# Side-chain substitutions in a minibinder against phosphoribosyl-AMP cyclohydrolase

The surface of phosphoribosyl-AMP cyclohydrolase covered by the binder comprised the N-terminal loop and a nearby helix, which together presented nonpolar side chains and exposed backbone groups. All structures and binding effects described here were computed rather than measured.

Target sequence: MSFPELKFDEKGLIPAVIQEIDTKEVLMVAYMDNEALKRTIESGFTHFWSRSRRTYWKKGETSGNVQEVKEIYYDCDADTLLIMVKQHGKGACHTGNRTCFFRKIEIMRVS

Starting 67-residue minibinder: NAAERQANQNEIYFAIAMRRILDGKITVKDLREVISMFKKNPGKYSKEYIKIMKKQLEIQKAKDALQ

The two are predicted to dock like this:
Amino acid sequence: MSFPELKFDEKGLIPAVIQEIDTKEVLMVAYMDNEALKRTIESGFTHFWSRSRRTYWKKGETSGNVQEVKEIYYDCDADTLLIMVKQHGKGACHTGNRTCFFRKIEIMRVS
Amino acid sequence: NAAERQANQNEIYFAIAMRRILDGKITVKDLREVISMFKKNPGKYSKEYIKIMKKQLEIQKAKDALQ
Repeated sequence: MSFPELKFDEKGLIPAVIQEIDTKEVLMVAYMDNEALKRTIESGFTHFWSRSRRTYWKKGETSGNVQEVKEIYYDCDADTLLIMVKQHGKGACHTGNRTCFFRKIEIMRVS
Repeated sequence: NAAERQANQNEIYFAIAMRRILDGKITVKDLREVISMFKKNPGKYSKEYIKIMKKQLEIQKAKDALQ
């Protein structure tokens, strides 16, 4: 049984990359403190710490767009989480998009 | 501080063990390992965590004996 020693940053936060288990789409990135991660594990649904609002939130609690946890990974430095989820409802983004990553920066230019 | 970090880590370890119990994926080996880990890494609630895990250990031993 694995007992990870996760490395939270100086503000007590760890970033979590949220990826859909079936499609492998990266849905969003958000921050967890220890309590948010505890709630995520205990409930089986993602909970985050809002840096701007300074509060906890369950993803999709009001909208029904909840994220059911399937797997939790941590990276080689133990300072970032990858959480594989089943995304319920319309999607992960408050804009109505399936993923929060729908705008592209164009880096190739014709001069 | 170190004491807060250890207590925070122990909360996560406890949550992981409880999730595995809830999902029916806990083993006697897992329970012995988690109890040993709490004894080696004492923190704010580690005595209560050990008490709970020892109860789960006896439950799991009884379940295994019925197989």

Along the binder's first helix, Asn8, Glu11, Ile12, Ala15 and Arg19 faced the target helix from Asn34 to Ser43. Binder Tyr13 and Arg20 met the target loop, as did Asp30, Glu33, Val34 and Met37 of the second helix, while Ile16 bridged both regions. Each design was built on the running best, and substitutions always refer to the binder.

## Arg19Tyr/Asp30Leu

With Arg19Tyr/Asp30Leu applied, predicted binding was greatly reduced. Arg19 had hydrogen-bonded to the backbone of target Ile41, Glu42 and Ser43, and Asp30 had rested against target Met1. The variant could not be placed reliably, so its contacts were unknown and neither substitution could be singled out.

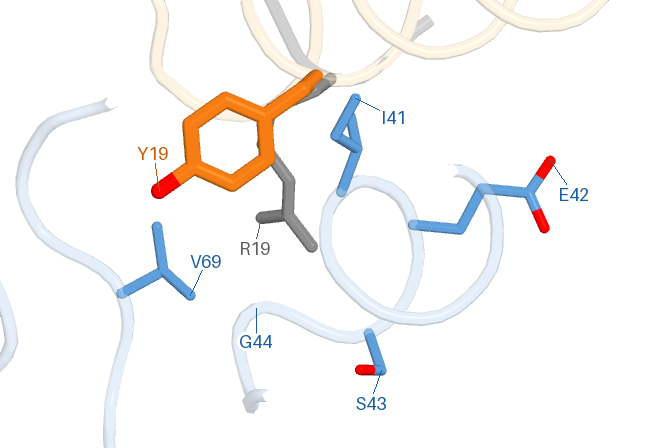
Arg19Tyr near target Ile41, Glu42 and Ser43, with the old side chain gray, the new one orange and target residues blue. The close-ups each come from a single predicted structure, whose polar contacts are dashed; the discussion ignores those that don't recur across predictions.

## Ala7Asp/Tyr13Ile

Incorporating Ala7Asp/Tyr13Ile left predicted affinity about the same, and the starting design was retained. Position 7 made no lasting target contact in either form. Ile13 still met target Phe3 but lacked the tyrosine's packing and backbone hydrogen bond with target Pro4.

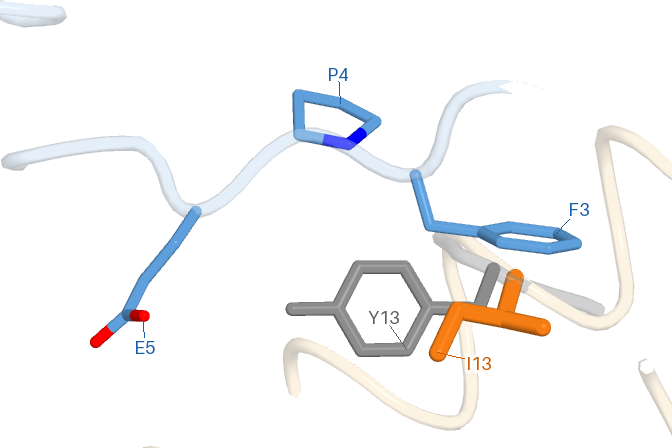
Tyr13Ile beside target Phe3, Pro4 and Glu5.

## Met18Arg

Between the running best and the Met18Arg variant, the variant was by far the better predicted binder, and it was carried forward. Neither residue at this first-helix position steadily touched the target. Elsewhere, binder Ala15 gained contact with target Glu42, and binder Ala17 and Val34 with target Met1, suggesting an indirect effect on how the helices settled.

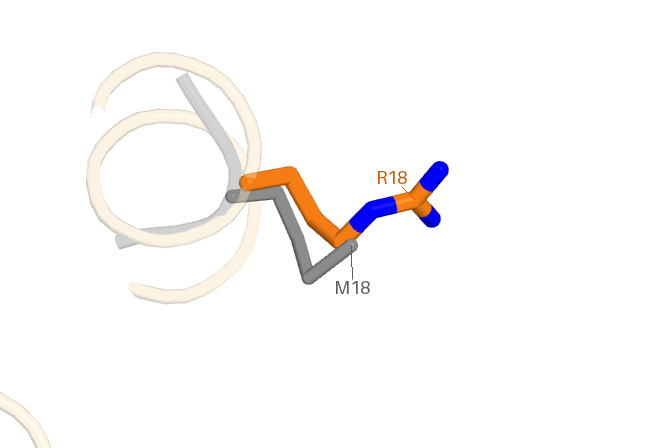
Met18Arg, with no target residue close enough to be drawn.

## Met37Phe

According to the model, Met37Phe likely diminished binding. Methionine had lain against target Phe3, whereas the more rigid phenylalanine found no stable partner. Binder Ile16 reached Phe3, but binder Tyr13 lost its hold on target Pro4.

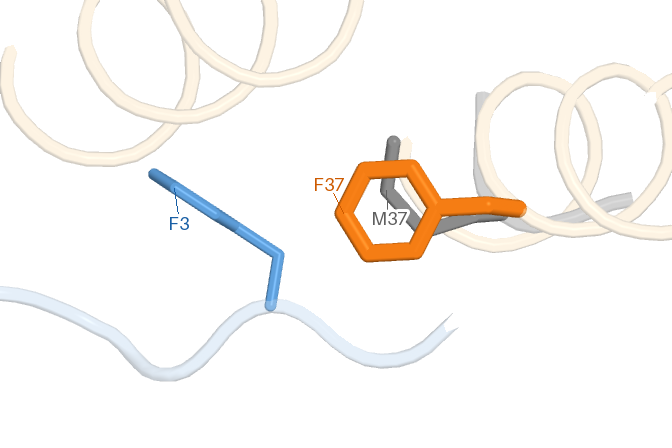
Met37Phe near target Phe3.

## Tyr13Leu/Asp30Lys

With Tyr13Leu/Asp30Lys in place, binding was expected to be much weaker. Position 13 exchanged target Phe3 and Pro4 for Met1, while Lys30 touched Met1 without the backbone hydrogen bond that aspartate made in the running best. A new salt bridge from binder Arg5 to target Glu5 apparently did not compensate.

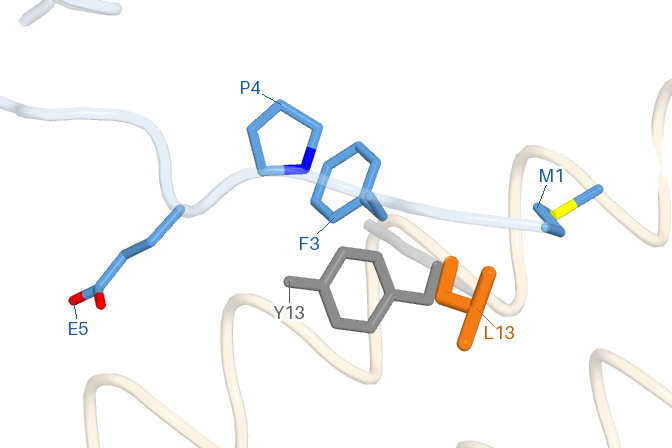
Tyr13Leu with target Met1, Phe3, Pro4 and Glu5.

## Arg20Met

Introducing Arg20Met did not appreciably alter computed affinity, and it was not kept. Both side chains leaned on target Met1, which suggested that this contact relied on a long aliphatic chain more than on charge.

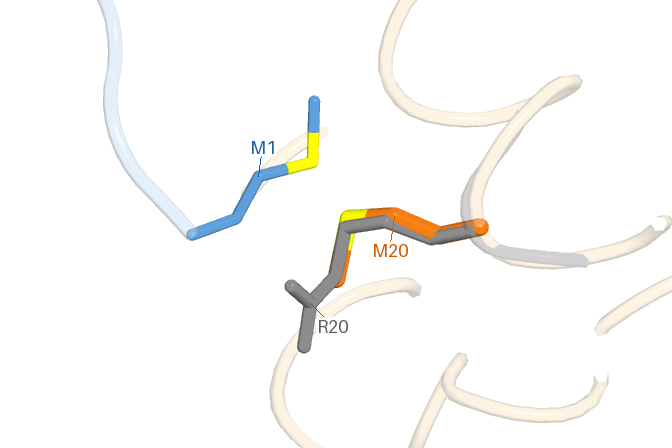
Arg20Met beside target Met1.

## Ala17Asp/Glu33Asp

Of the running best and the Ala17Asp/Glu33Asp variant, the former was predicted to bind far better. Ala17 had touched target Met1, while Glu33 had bonded to the Met1 backbone and lain against target Phe3. Neither aspartate kept a steady contact. Plausibly, one brought charge to a nonpolar spot and the other was too short.

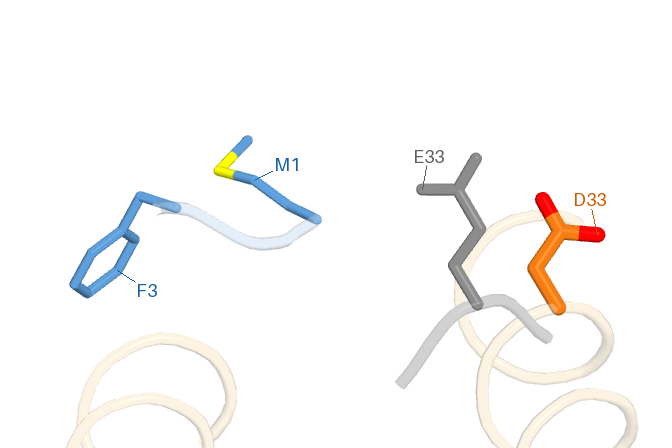
Glu33Asp near target Met1 and Phe3.

## Arg18Lys

The model indicated that Arg18Lys likely had little effect on binding, and arginine stayed. Lysine only grazed target Glu42, and arginine had no steady partner. Positive charge or polarity, which both offer and methionine lacks, may have been what mattered.

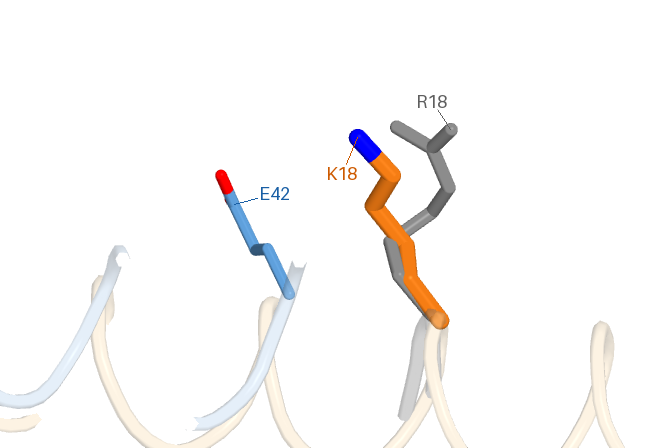
Arg18Lys near target Glu42.

## Tyr13Ile

With Tyr13Ile applied alone, predicted binding fell sharply. Isoleucine retained target Phe3 but gave up Pro4, and binder Ile16, Ala17 and Val34 all lost target Met1. Some of that packing had arrived with Met18Arg, which might explain why the earlier design containing Ile13 had shown no such cost.

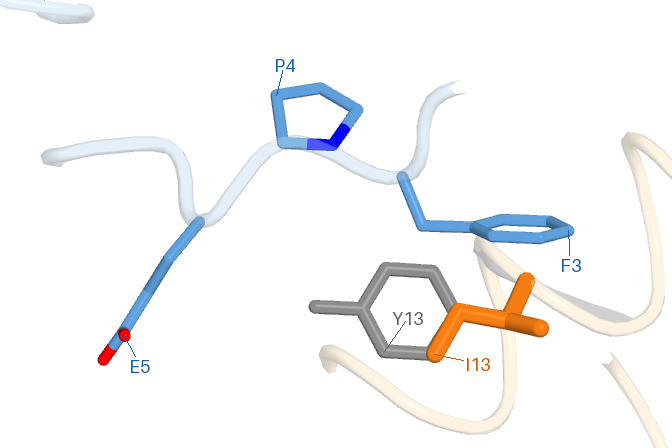
Tyr13Ile with target Phe3, Pro4 and Glu5.

## Asn8Gln/Glu11His

Incorporating Asn8Gln/Glu11His greatly reduced modelled affinity. Gln8 preserved the packing and backbone hydrogen bond with target Asn34, but His11 merely brushed that residue, to which glutamate had hydrogen-bonded. Binder Ile12 also lost target Asn34 and Lys38, consistent with a loosening of this end of the interface.

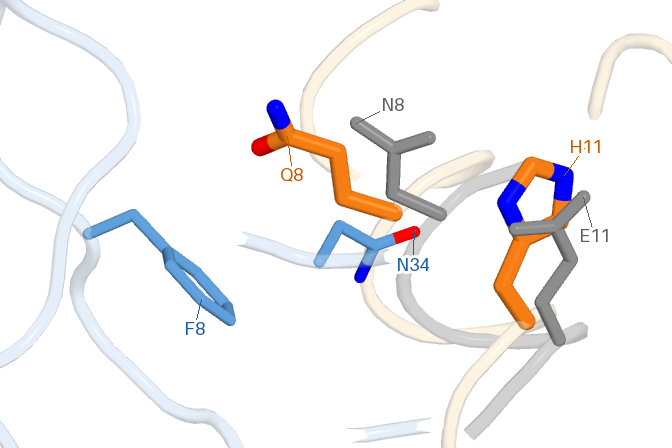
Asn8Gln/Glu11His near target Phe8 and Asn34.

## Asn8Asp

Set against the Asn8Asp variant, the running best was much the stronger predicted binder. Aspartate kept the asparagine's contacts with target Asn34, yet binder Glu11 lost its hydrogen bond there. An extra negative charge about one helical turn from Glu11 may have repelled it.

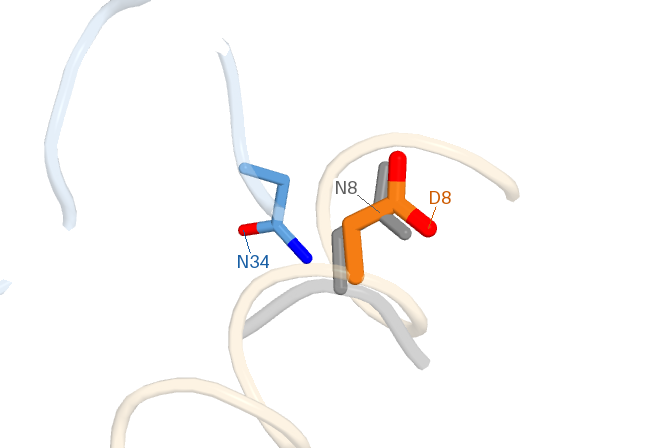
Asn8Asp beside target Asn34.

## Arg19Ala

By the model's account, Arg19Ala likely weakened binding severely. Arginine had hydrogen-bonded to the backbone of target Glu42 and Ser43, whereas alanine scarcely reached target Ile41. Free carbonyls at a helix's C-terminal end suit a long, positively charged donor, a role alanine cannot fill.

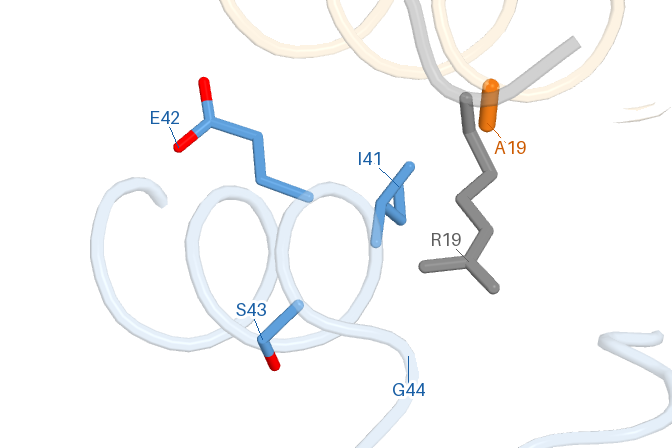
Arg19Ala with target Ile41, Glu42, Ser43 and Gly44.

## Arg5Lys/Tyr13Ile

With Arg5Lys/Tyr13Ile applied, computed binding was reduced. Position 5 had no persistent target contact before or after. Ile13 again kept target Phe3 without Pro4, and binder Ile16 also lost Pro4. The contacts did not clearly explain why the penalty was milder than for Tyr13Ile alone.

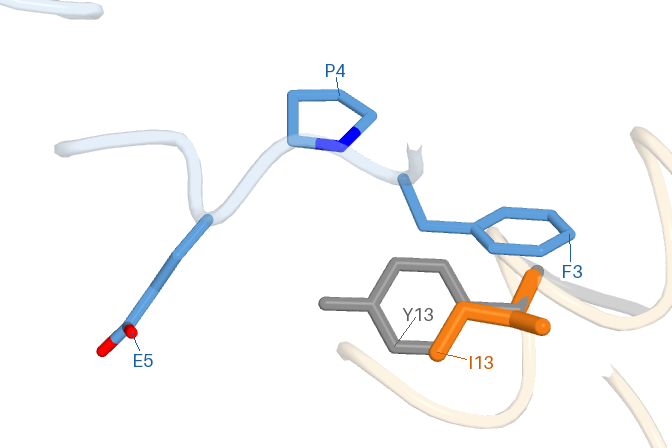
Tyr13Ile near target Phe3, Pro4 and Glu5.

## Tyr13Ile/Ala15Met

Introducing Tyr13Ile/Ala15Met lowered predicted affinity steeply. Tyr13 had engaged target Phe3 and Pro4, and Ala15 had sat against target Ile41 and Glu42, but the variant yielded no dependable bound structure. Methionine may have crowded the target helix, although Tyr13Ile had been costly by itself.

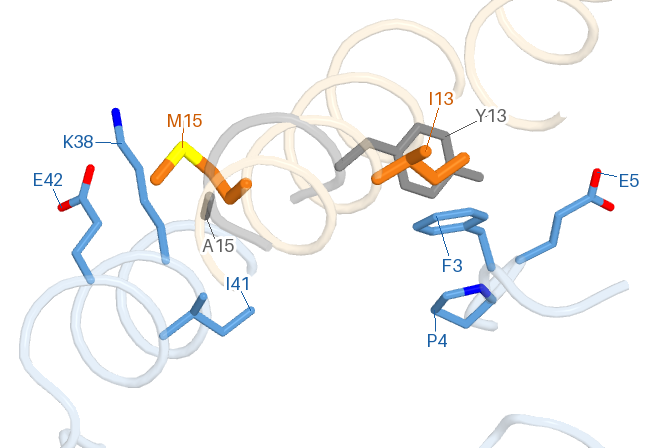
Tyr13Ile/Ala15Met with target Phe3, Pro4, Lys38, Ile41 and Glu42.

## Tyr13Trp/Ala15Leu

Between the running best and the Tyr13Trp/Ala15Leu variant, predicted binding strongly favored the running best. Tryptophan added a backbone hydrogen bond to target Phe3 and contact with Glu5, while leucine additionally reached target Lys38. However, binder Asn8 and Glu11 lost their hydrogen bonds to target Asn34, as though the added bulk had displaced the first helix.

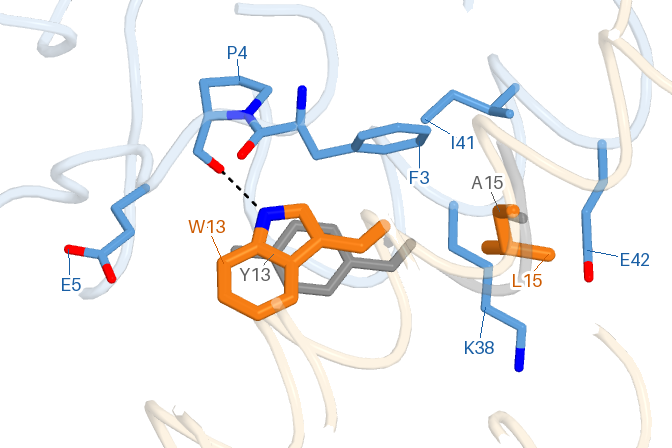
Tyr13Trp/Ala15Leu with target Phe3, Pro4, Glu5, Lys38, Ile41 and Glu42.

## Tyr13Ile/Met37Tyr

According to the model, Tyr13Ile/Met37Tyr likely left binding about unchanged, and it was not adopted. Both new side chains met target Phe3, as their predecessors had, and binder Gln9 took over from Tyr13 in bonding to the target Pro4 backbone. The aromatic ring at position 37 thus appeared to offset the cost of Ile13.

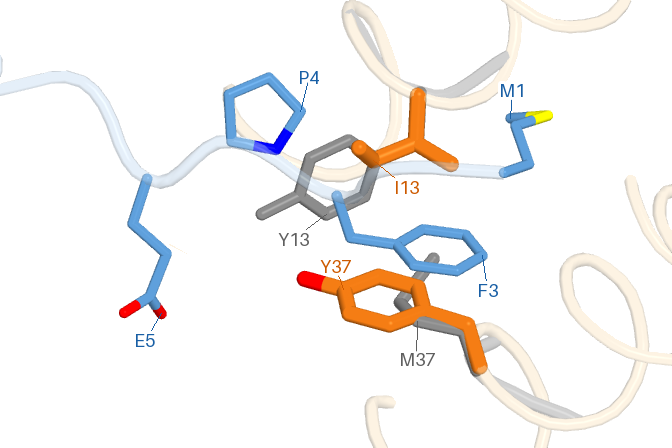
Tyr13Ile/Met37Tyr with target Met1, Phe3, Pro4 and Glu5.

## Tyr13Ile/Met37Phe

With Tyr13Ile/Met37Phe applied, predicted binding was enhanced, and this design became the running best. Ile13 and Phe37 both pressed against target Phe3, while binder Gln9 supplied the hydrogen bond to target Pro4 formerly made by Tyr13. Each substitution had been unfavorable alone. The smaller isoleucine probably made room for phenylalanine, which in turn replaced the lost aromatic packing.

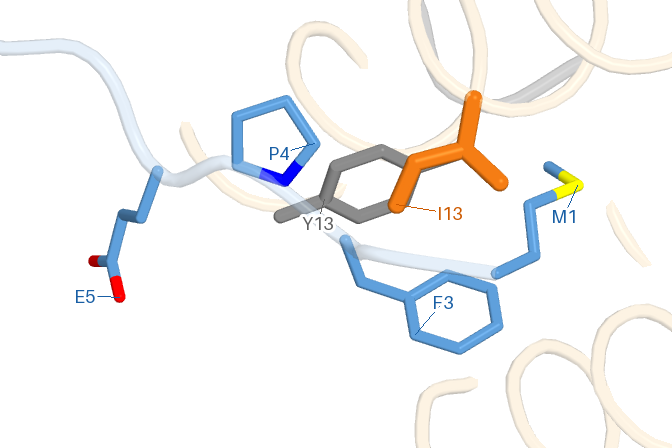
Tyr13Ile beside target Met1, Phe3, Pro4 and Glu5.

## Ile16Tyr

Incorporating Ile16Tyr reduced expected affinity. Isoleucine had spanned target Met1, Pro4 and Ile41, whereas tyrosine touched only Met1. The long, flat side chain seemed less suited to the junction between the target's loop and helix.

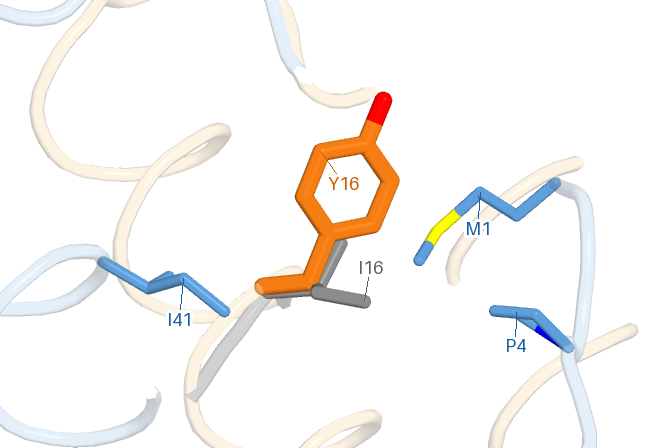
Ile16Tyr with target Met1, Pro4 and Ile41.

## Met18Arg with Tyr13Ile/Met37Phe: the target's preferences

The best design overall carried Tyr13Ile/Met18Arg/Met37Phe. It was predicted to bind far better than the starting design, through a confidently modelled interface.

Final sequence: NAAERQANQNEIIFAIARRRILDGKITVKDLREVISFFKKNPGKYSKEYIKIMKKQLEIQKAKDALQ

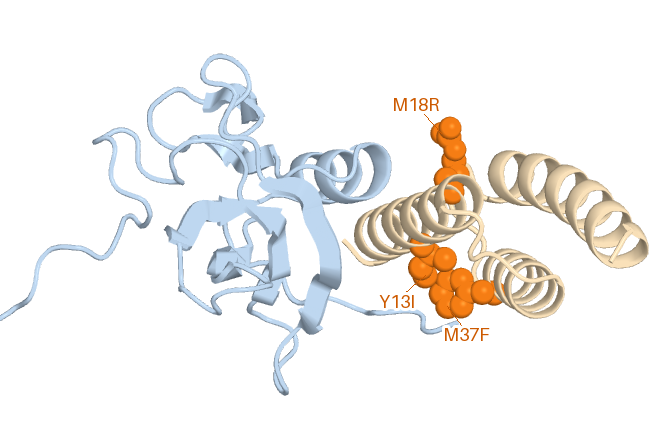
The final complex, with the target pale blue, the binder pale orange and the Tyr13Ile/Met18Arg/Met37Phe side chains as orange spheres.

At the target's N-terminal loop, the predictions favored nonpolar packing around Met1 and Phe3, supported by hydrogen bonds to the backbone. Binder Ile13 and Phe37 worked as a pair, accompanied by Ala17 and Val34, with Gln9 and Glu33 providing the polar contacts. Branched, aliphatic Ile16 linked this patch to the target helix, and position 20 accepted either arginine or methionine.

Along the target helix, the favored binder kept neutral Asn8 and acidic Glu11 at target Asn34, with Glu11 also forming a salt bridge to target Lys38 in the final model. Nonpolar Ile12 and small Ala15 followed, and Arg19 bonded to the end of the target helix. A basic residue was preferred at binder position 18 despite making little direct contact.

The predictions argued against truncating Arg19, placing aspartate at position 8 or tyrosine at 16, and introducing either Ile13 or Phe37 alone. Bulk at position 15 and aspartate at 17 or 33 also appeared unfavorable, although these were tested only in combination.